The starting design was a nanobody that sat against IscX, an Fe-S cluster assembly protein from Anaerolineae, using both its CDR loops and its framework.

Target sequence: MSHQPDCEPLTWEGTHALALALHEAHPQVNLDEVSLEQLRQWVLALPCFVDDPALAHEGLLMAVLREWLEIVLEEAVSR

Starting design: QVQLQESGGGLVQAGGSLRLSCVASGRLTDDDRMVWFRQAPGKERKFVAAIVGSVPVYAESVKGRFTISRDNAKNTVHLQMNSLKPEDTAVYYCHSYVRGSPDDYWGKGTQVTVSS

The predicted pose of the binder on its target:
Amino acid sequence: MSHQPDCEPLTWEGTHALALALHEAHPQVNLDEVSLEQLRQWVLALPCFVDDPALAHEGLLMAVLREWLEIVLEEAVSR
Amino acid sequence: QVQLQESGGGLVQAGGSLRLSCVASGRLTDDDRMVWFRQAPGKERKFVAAIVGSVPVYAESVKGRFTISRDNAKNTVHLQMNSLKPEDTAVYYCHSYVRGSPDDYWGKGTQVTVSS
Repeated sequence: MSHQPDCEPLTWEGTHALALALHEAHPQVNLDEVSLEQLRQWVLALPCFVDDPALAHEGLLMAVLREWLEIVLEEAVSR
Repeated sequence: QVQLQESGGGLVQAGGSLRLSCVASGRLTDDDRMVWFRQAPGKERKFVAAIVGSVPVYAESVKGRFTISRDNAKNTVHLQMNSLKPEDTAVYYCHSYVRGSPDDYWGKGTQVTVSS
């Protein structure tokens, strides 16, 4: 079942936008419990995600994870 | 270009300690994110600890046992690992990136083996 999103389309090239969406969906993530396969599944489940699942290679998933880690780190260091 | 080299791995008994070091070839600044990942046999690489400026962040599984620190004058990040458990057995990778930059860097890894 597809949902008609009222948000910006998410693609693999938008690694920062993917990370923001992932963090919104999983705000209490334990990063040591996130495998790349789990990450892939969560990206594919994002309502605004509209890219080809077959393009999800390890380097791309690591880039998304790095962006997600950055969000977590920025929260930890903010004021 | 930053090159990262880890050292300090080895074989240790459960309950023991190891101190890992990661030396960067370039100058480290507070903008650099220095991160440790580990990869256990048959598993994917997973976050362990990071330091931004002087602020550490830890994976839940290592809180209270591991301490990350940095020495910018020596371009080095350390991971002090205490109360080691067999499940800490992994290759430990140093990872570095700068906020807002597309470039990121990985070391070659150092093996940590914790025997029961």

All structures and binding outcomes here were computed, and none has been checked by experiment. Numbering runs sequentially along each chain rather than by an antibody scheme, and residues belong to the binder unless assigned to the target.

Arg33 in CDR1 formed salt bridges with target Glu70 and Glu74. CDR2 covered target Leu73 and Val77, while in CDR3, Tyr97 lay against target Arg66 and hydrogen-bonded to target Glu70. Framework residues met target Leu31, Asp32, Ser35, Met62 and Leu69. Each trial was built on, and compared with, the current lead, initially this design.

Trial 1, p.Tyr97Gly + p.Asp103Thr + p.Asp104Gln, was predicted to be strongly deleterious. No reliable complex emerged. Glycine removed the ring lying against target Arg66 and the hydroxyl bonding to target Glu70, while two negative charges near that arginine also disappeared. Any of these changes could have contributed.

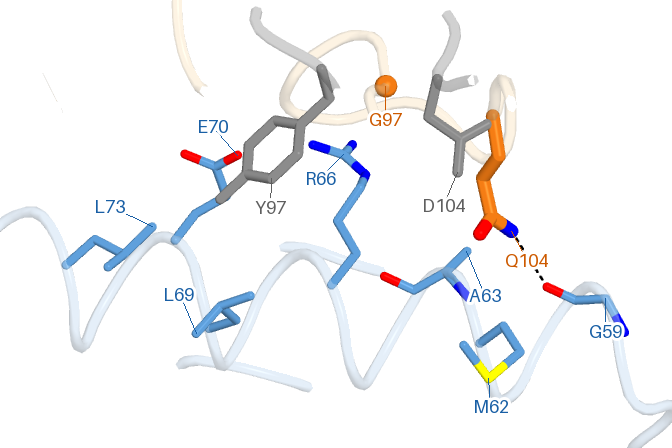
p.Tyr97Gly and p.Asp104Gln near target Met62, Arg66 and Glu70, with old side chains gray, new ones orange and target residues blue. Only one of the repeated predictions is pictured each time, with dashes for its possible hydrogen bonds; only those that persist from model to model count as bonds in the text.

Trial 2, p.Val98Phe + p.Arg99Phe, made the design far less likely to bind, by the model. Its placement became uncertain. In CDR3, Val98 had only grazed the target, but Arg99 had formed a salt bridge with target Glu74, which an uncharged ring cannot replace.

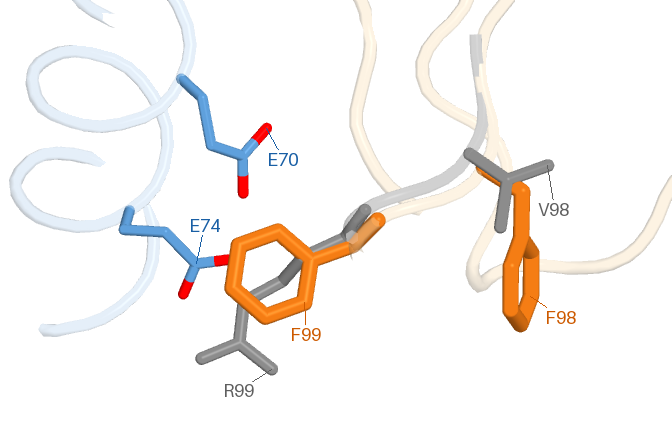
p.Val98Phe and p.Arg99Phe with target Glu70 and Glu74.

Trial 3, p.Asp31Glu + p.Tyr97Phe, gave a large predicted gain and became the current lead. Position 31 in CDR1 made no steady contact before or after. Phe97 stayed against target Arg66 without the hydrogen bond to target Glu70, and framework Phe47 gained packing and a backbone hydrogen bond with target Val34. The tyrosine hydroxyl appeared dispensable, although the gain could not be assigned to either substitution.

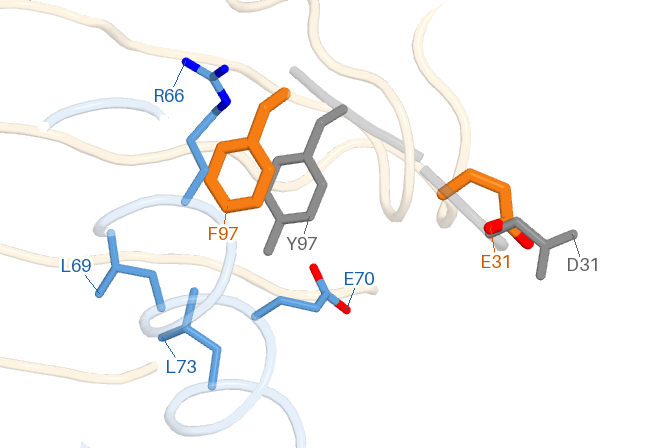
p.Tyr97Phe and p.Asp31Glu with target Arg66, Leu69, Glu70 and Leu73.

In trial 4, p.Ala50Trp + p.Val55Tyr + p.Ser101Pro was heavily disfavored by the calculation. No dependable pose was found. The small CDR2 residues Ala50 and Val55 had touched target Leu73 and Val77, respectively, so large rings may have crowded the helix. Proline could also have constrained CDR3 at a position lacking steady contact.

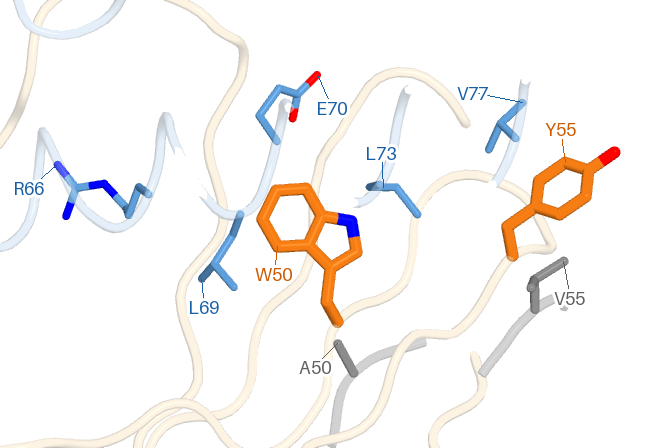
p.Ala50Trp and p.Val55Tyr with target Leu69, Leu73 and Val77.

Trial 5, p.Arg33Asn + p.His95Met + p.Asp104Gly, was expected to hurt. Asn33 lost the salt bridges to target Glu70 and Glu74, Gly104 lost the one to target Arg66, and Met95 only brushed target Leu65 where histidine had rested on target Met62. Weaker charge complementarity was a plausible cause.

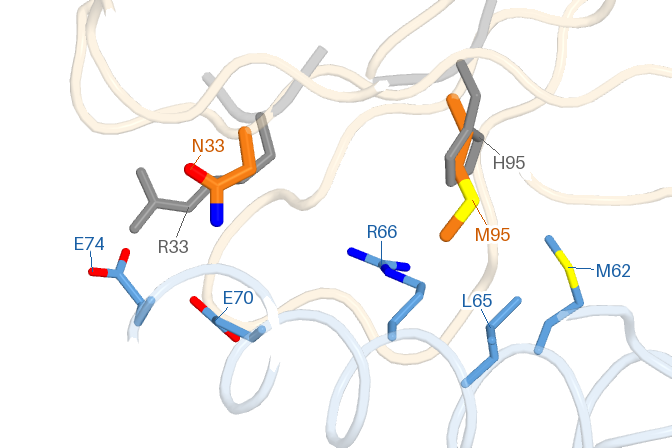
p.Arg33Asn and p.His95Met with target Met62, Leu65, Glu70 and Glu74.

Trial 6, p.Phe97Tyr + p.Pro102Lys, produced a predicted loss. Tyr97 regained its hydrogen bond to target Glu70, but Lys102 lacked proline's backbone bond to target Arg66, perhaps because like charges repelled. Phe47 also lost target Val34, and Arg33 its salt bridge with target Glu74. Restoring one hydrogen bond did not ensure a better interface.

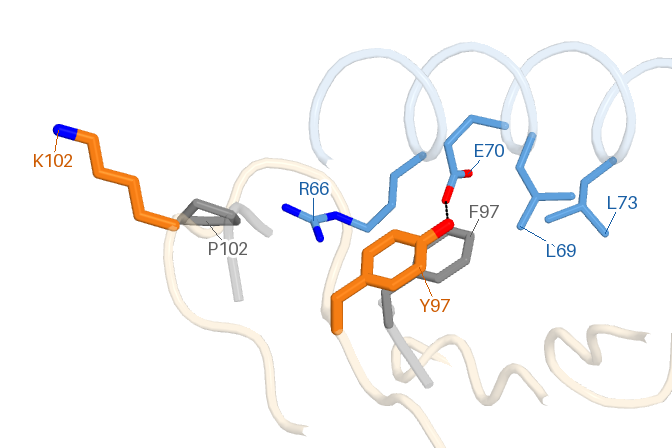
p.Phe97Tyr and p.Pro102Lys with target Arg66 and Glu70.

With p.Arg99Val + p.Pro102Ile, trial 7 was much less likely to bind, by the model. The binder had no trustworthy position on the target. Valine could not keep the salt bridge Arg99 then made with target Glu70, and replacing proline may have reshaped the backbone that bonded to target Arg66.

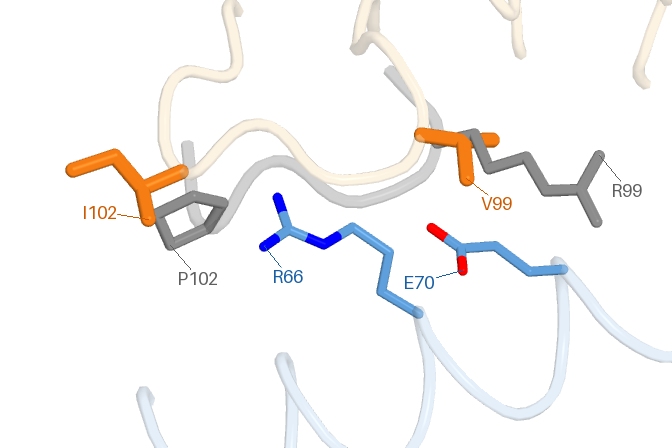
p.Arg99Val and p.Pro102Ile with target Arg66 and Glu70.

Trial 8, p.Val55Ala + p.Phe97Trp + p.Ser101Arg, was predicted to be beneficial and became the current lead. Ala55 still touched target Val77, and Arg101, like serine, made no steady contact. Trp97 spread across target Arg66, Leu69 and Glu70, hydrogen-bonding to the glutamate, while Arg99 lost its salt bridge there. An indole offers both a broad surface and a hydrogen-bond donor, making it an attractive but unisolated explanation.

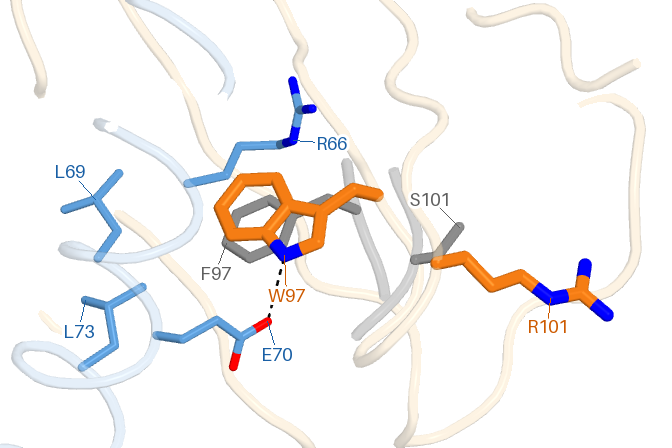
p.Phe97Trp and p.Ser101Arg with target Arg66, Leu69 and Glu70.

For trial 9, p.Ala55Lys + p.Trp97Tyr + p.Asp104Ser, the outcome was a large predicted loss. No convincing complex remained. The substitutions put a charge where alanine had met target Val77, shrank the ring at 97 and removed the salt bridge to target Arg66. Tyrosine had supported a pose before, so it was unlikely to be the whole explanation.

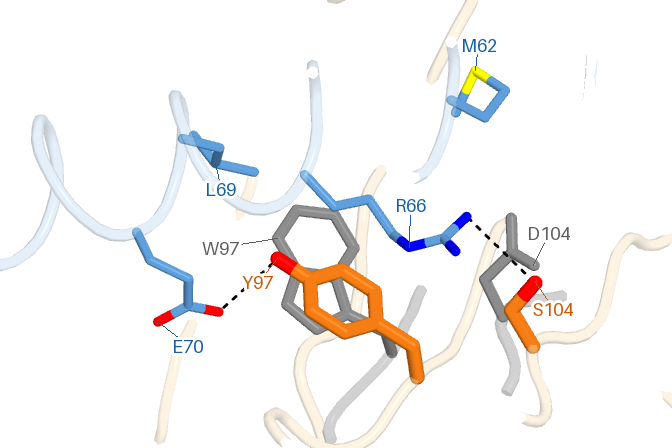
p.Trp97Tyr and p.Asp104Ser with target Met62, Arg66, Leu69 and Glu70.

Trial 10, p.Arg33His + p.Ala50Asn, was expected to hurt severely. The model could not place the binder with confidence. Histidine is shorter than arginine and mostly neutral, a poor substitute in the salt bridges to target Glu70 and Glu74. Asparagine, meanwhile, brought a larger, polar group where alanine had met target Leu73.

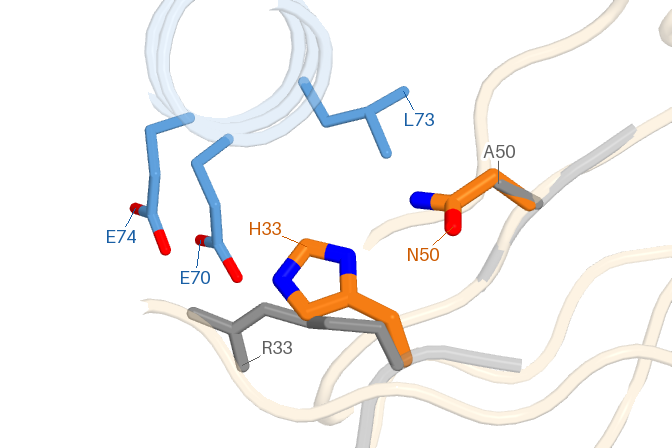
p.Arg33His and p.Ala50Asn, laid onto the earlier design's pose, with target Glu70, Leu73 and Glu74.

Trial 11, p.Val52Ala + p.Pro102Tyr, was predicted to be roughly neutral, and the current lead stayed. Ala52 still met target Leu73, which Arg33 and Trp97 now also touched. Tyr102 kept the backbone bond to target Arg66, so that interaction did not require proline.

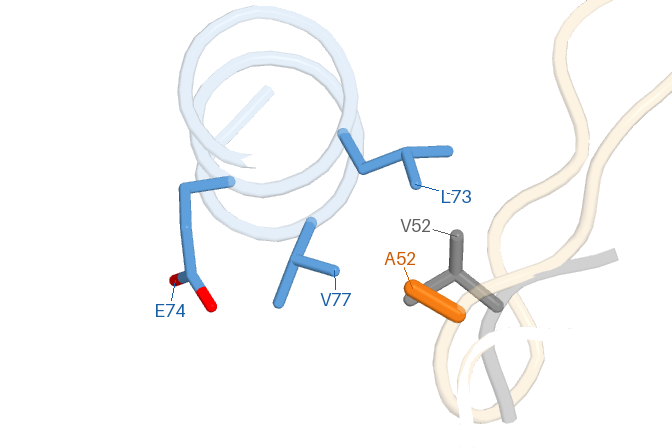
p.Val52Ala with target Leu73, Glu74 and Val77.

The calculation disfavored trial 12, p.Ala55Ile + p.Arg99Thr. Ile55 maintained contact with target Val77, and Thr99 hydrogen-bonded to target Glu70, which arginine had only skimmed. Framework Glu44, however, lost hydrogen bonds to target Ser35 and Glu37. The binder may have shifted, but the local contacts did not explain the loss.

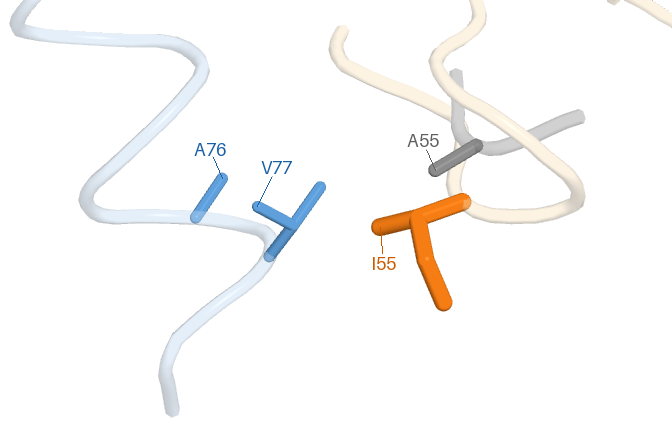
p.Ala55Ile with target Ala76 and Val77.

Trial 13, p.Val52Asn + p.Pro56Ala, was favored by the calculation and became the current lead. Asn52 kept the packing against target Leu73, and Ala56 lightly touched that residue, where proline had made no steady contact. Nearby, Ala55 gained target Ala76 and Val57 gained target Leu31 and Val72, though Ala59 lost target Leu31. Together, the substitutions may have let CDR2 settle more closely against the helix.

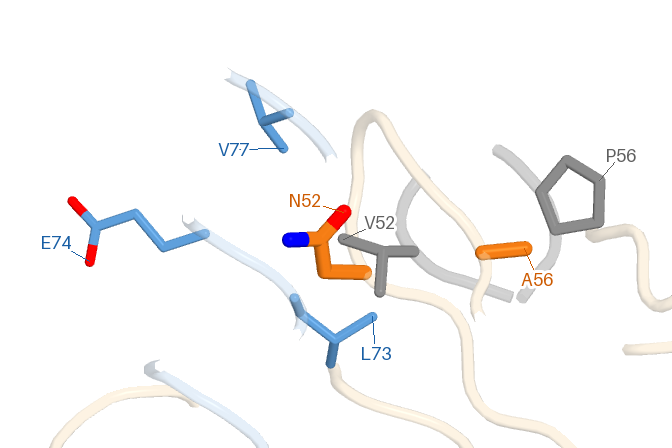
p.Val52Asn and p.Pro56Ala with target Leu73, Glu74 and Val77.

Trial 14, p.Ser54Thr + p.Trp97Asp, was predicted to be highly deleterious. It yielded no reliable pose. Ser54 in CDR2 had scarcely reached target Val77, whereas Trp97 had covered target Arg66, Leu69 and Glu70. Aspartate removed that broad surface and would bring a negative charge near the glutamate, making it the likelier cause.

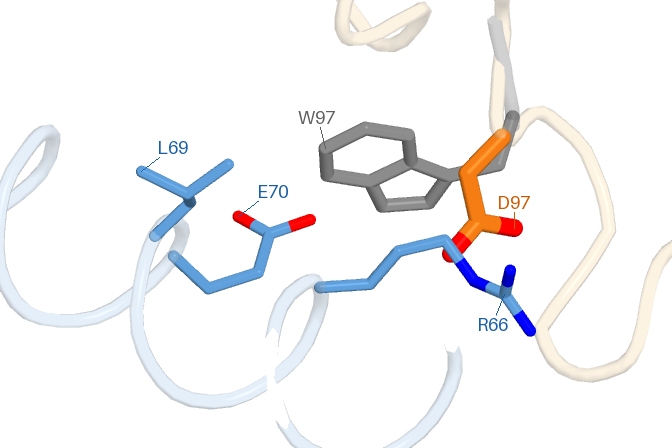
p.Trp97Asp, laid onto the earlier design's pose, with target Arg66, Leu69 and Glu70.

In trial 15, p.Val35Leu + p.Ala59Asp brought a large predicted loss. The binding arrangement became uncertain. Ala59 in CDR2 had rested against target Asp32, so aspartate probably introduced repulsion. Leucine also added bulk in CDR1, where Val35 had only grazed target Leu69.

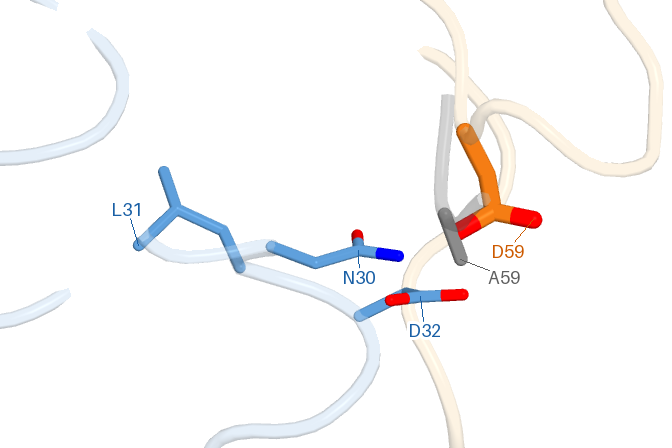
p.Ala59Asp with target Asn30, Leu31 and Asp32.

Trial 16, p.Arg33Lys + p.Asn52Gln + p.Tyr58Arg, was strongly disfavored by the calculation. Lys33 preserved the salt bridge to target Glu70, and position 58 remained marginal to target Leu31, but the longer Gln52 largely lost target Leu73. Ala55 lost target Ala76, and Pro102 and Asp104 lost contacts with target Arg66. Even chemically conservative changes, combined with an added charge, apparently loosened two loops.

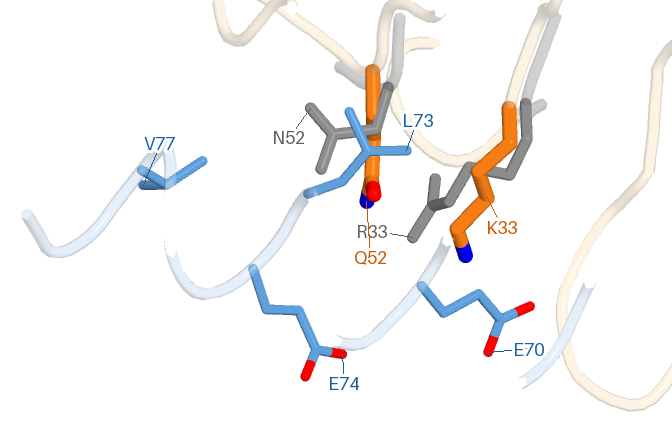
p.Arg33Lys and p.Asn52Gln with target Glu70, Leu73, Glu74 and Val77.

Trial 17, p.Tyr58His + p.Asp104Tyr, left the design about as likely to bind, by the model, and was not carried forward. His58 remained peripheral. Tyr104 lay against target Arg66 without a salt bridge, and His95 gained a hydrogen bond to that arginine as Pro102 lost one. Aromatic packing may have compensated for the missing charge pair.

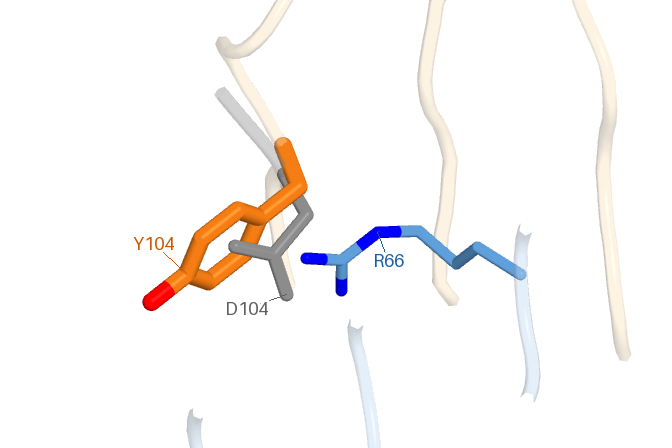
p.Asp104Tyr with target Arg66.

Trial 18, p.Asn52Val + p.Trp97Phe, was expected to hurt. Val52 still met target Leu73, but Phe97 retained only target Arg66, giving up target Leu69 and Glu70. This supported the value of tryptophan's reach without separating it from the change at 52.

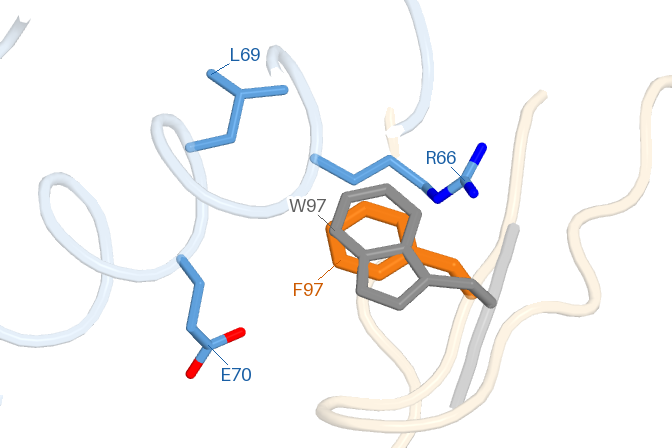
p.Trp97Phe with target Arg66, Leu69 and Glu70.

The best design was therefore that of trial 13, carrying p.Asp31Glu + p.Val52Asn + p.Val55Ala + p.Pro56Ala + p.Tyr97Trp + p.Ser101Arg. It had a confidently predicted interface and was far more likely to bind than the start, by the model.

Final design: QVQLQESGGGLVQAGGSLRLSCVASGRLTDEDRMVWFRQAPGKERKFVAAINGSAAVYAESVKGRFTISRDNAKNTVHLQMNSLKPEDTAVYYCHSWVRGRPDDYWGKGTQVTVSS

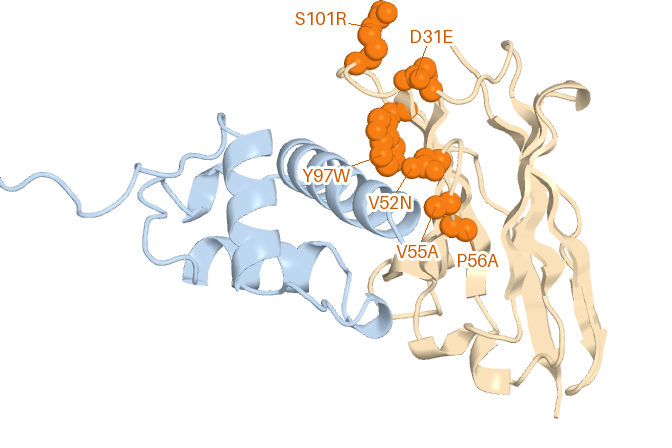
The final complex, with the target pale blue, the binder pale orange and side chains that differ from the start as orange spheres.

Because substitutions always came in groups, the preferences at single positions remained inferences. The predictions favored an aromatic residue at 97, preferably tryptophan, spanning target Arg66, Leu69 and Glu70, with Arg33 pairing with that glutamate. Target Arg66 was well served by a backbone hydrogen bond from 102 and by aspartate at 104, where tyrosine was also tolerated. The nonpolar patch at target Val72, Leu73, Ala76 and Val77 suited a compact CDR2, with alanine at 50, 55 and 56, asparagine at 52 and valine at 57. The framework completed the interface through Phe47 on target Leu31, Val34 and Leu69, Trp106 on target Met62, and hydrogen bonds from Glu44 and Ser61 to target Ser35 and Asp32, respectively. The predictions disfavored designs that enlarged 50 or 55, replaced Arg33 or Arg99, removed the ring at 97, or placed an acidic side chain beside target Asp32.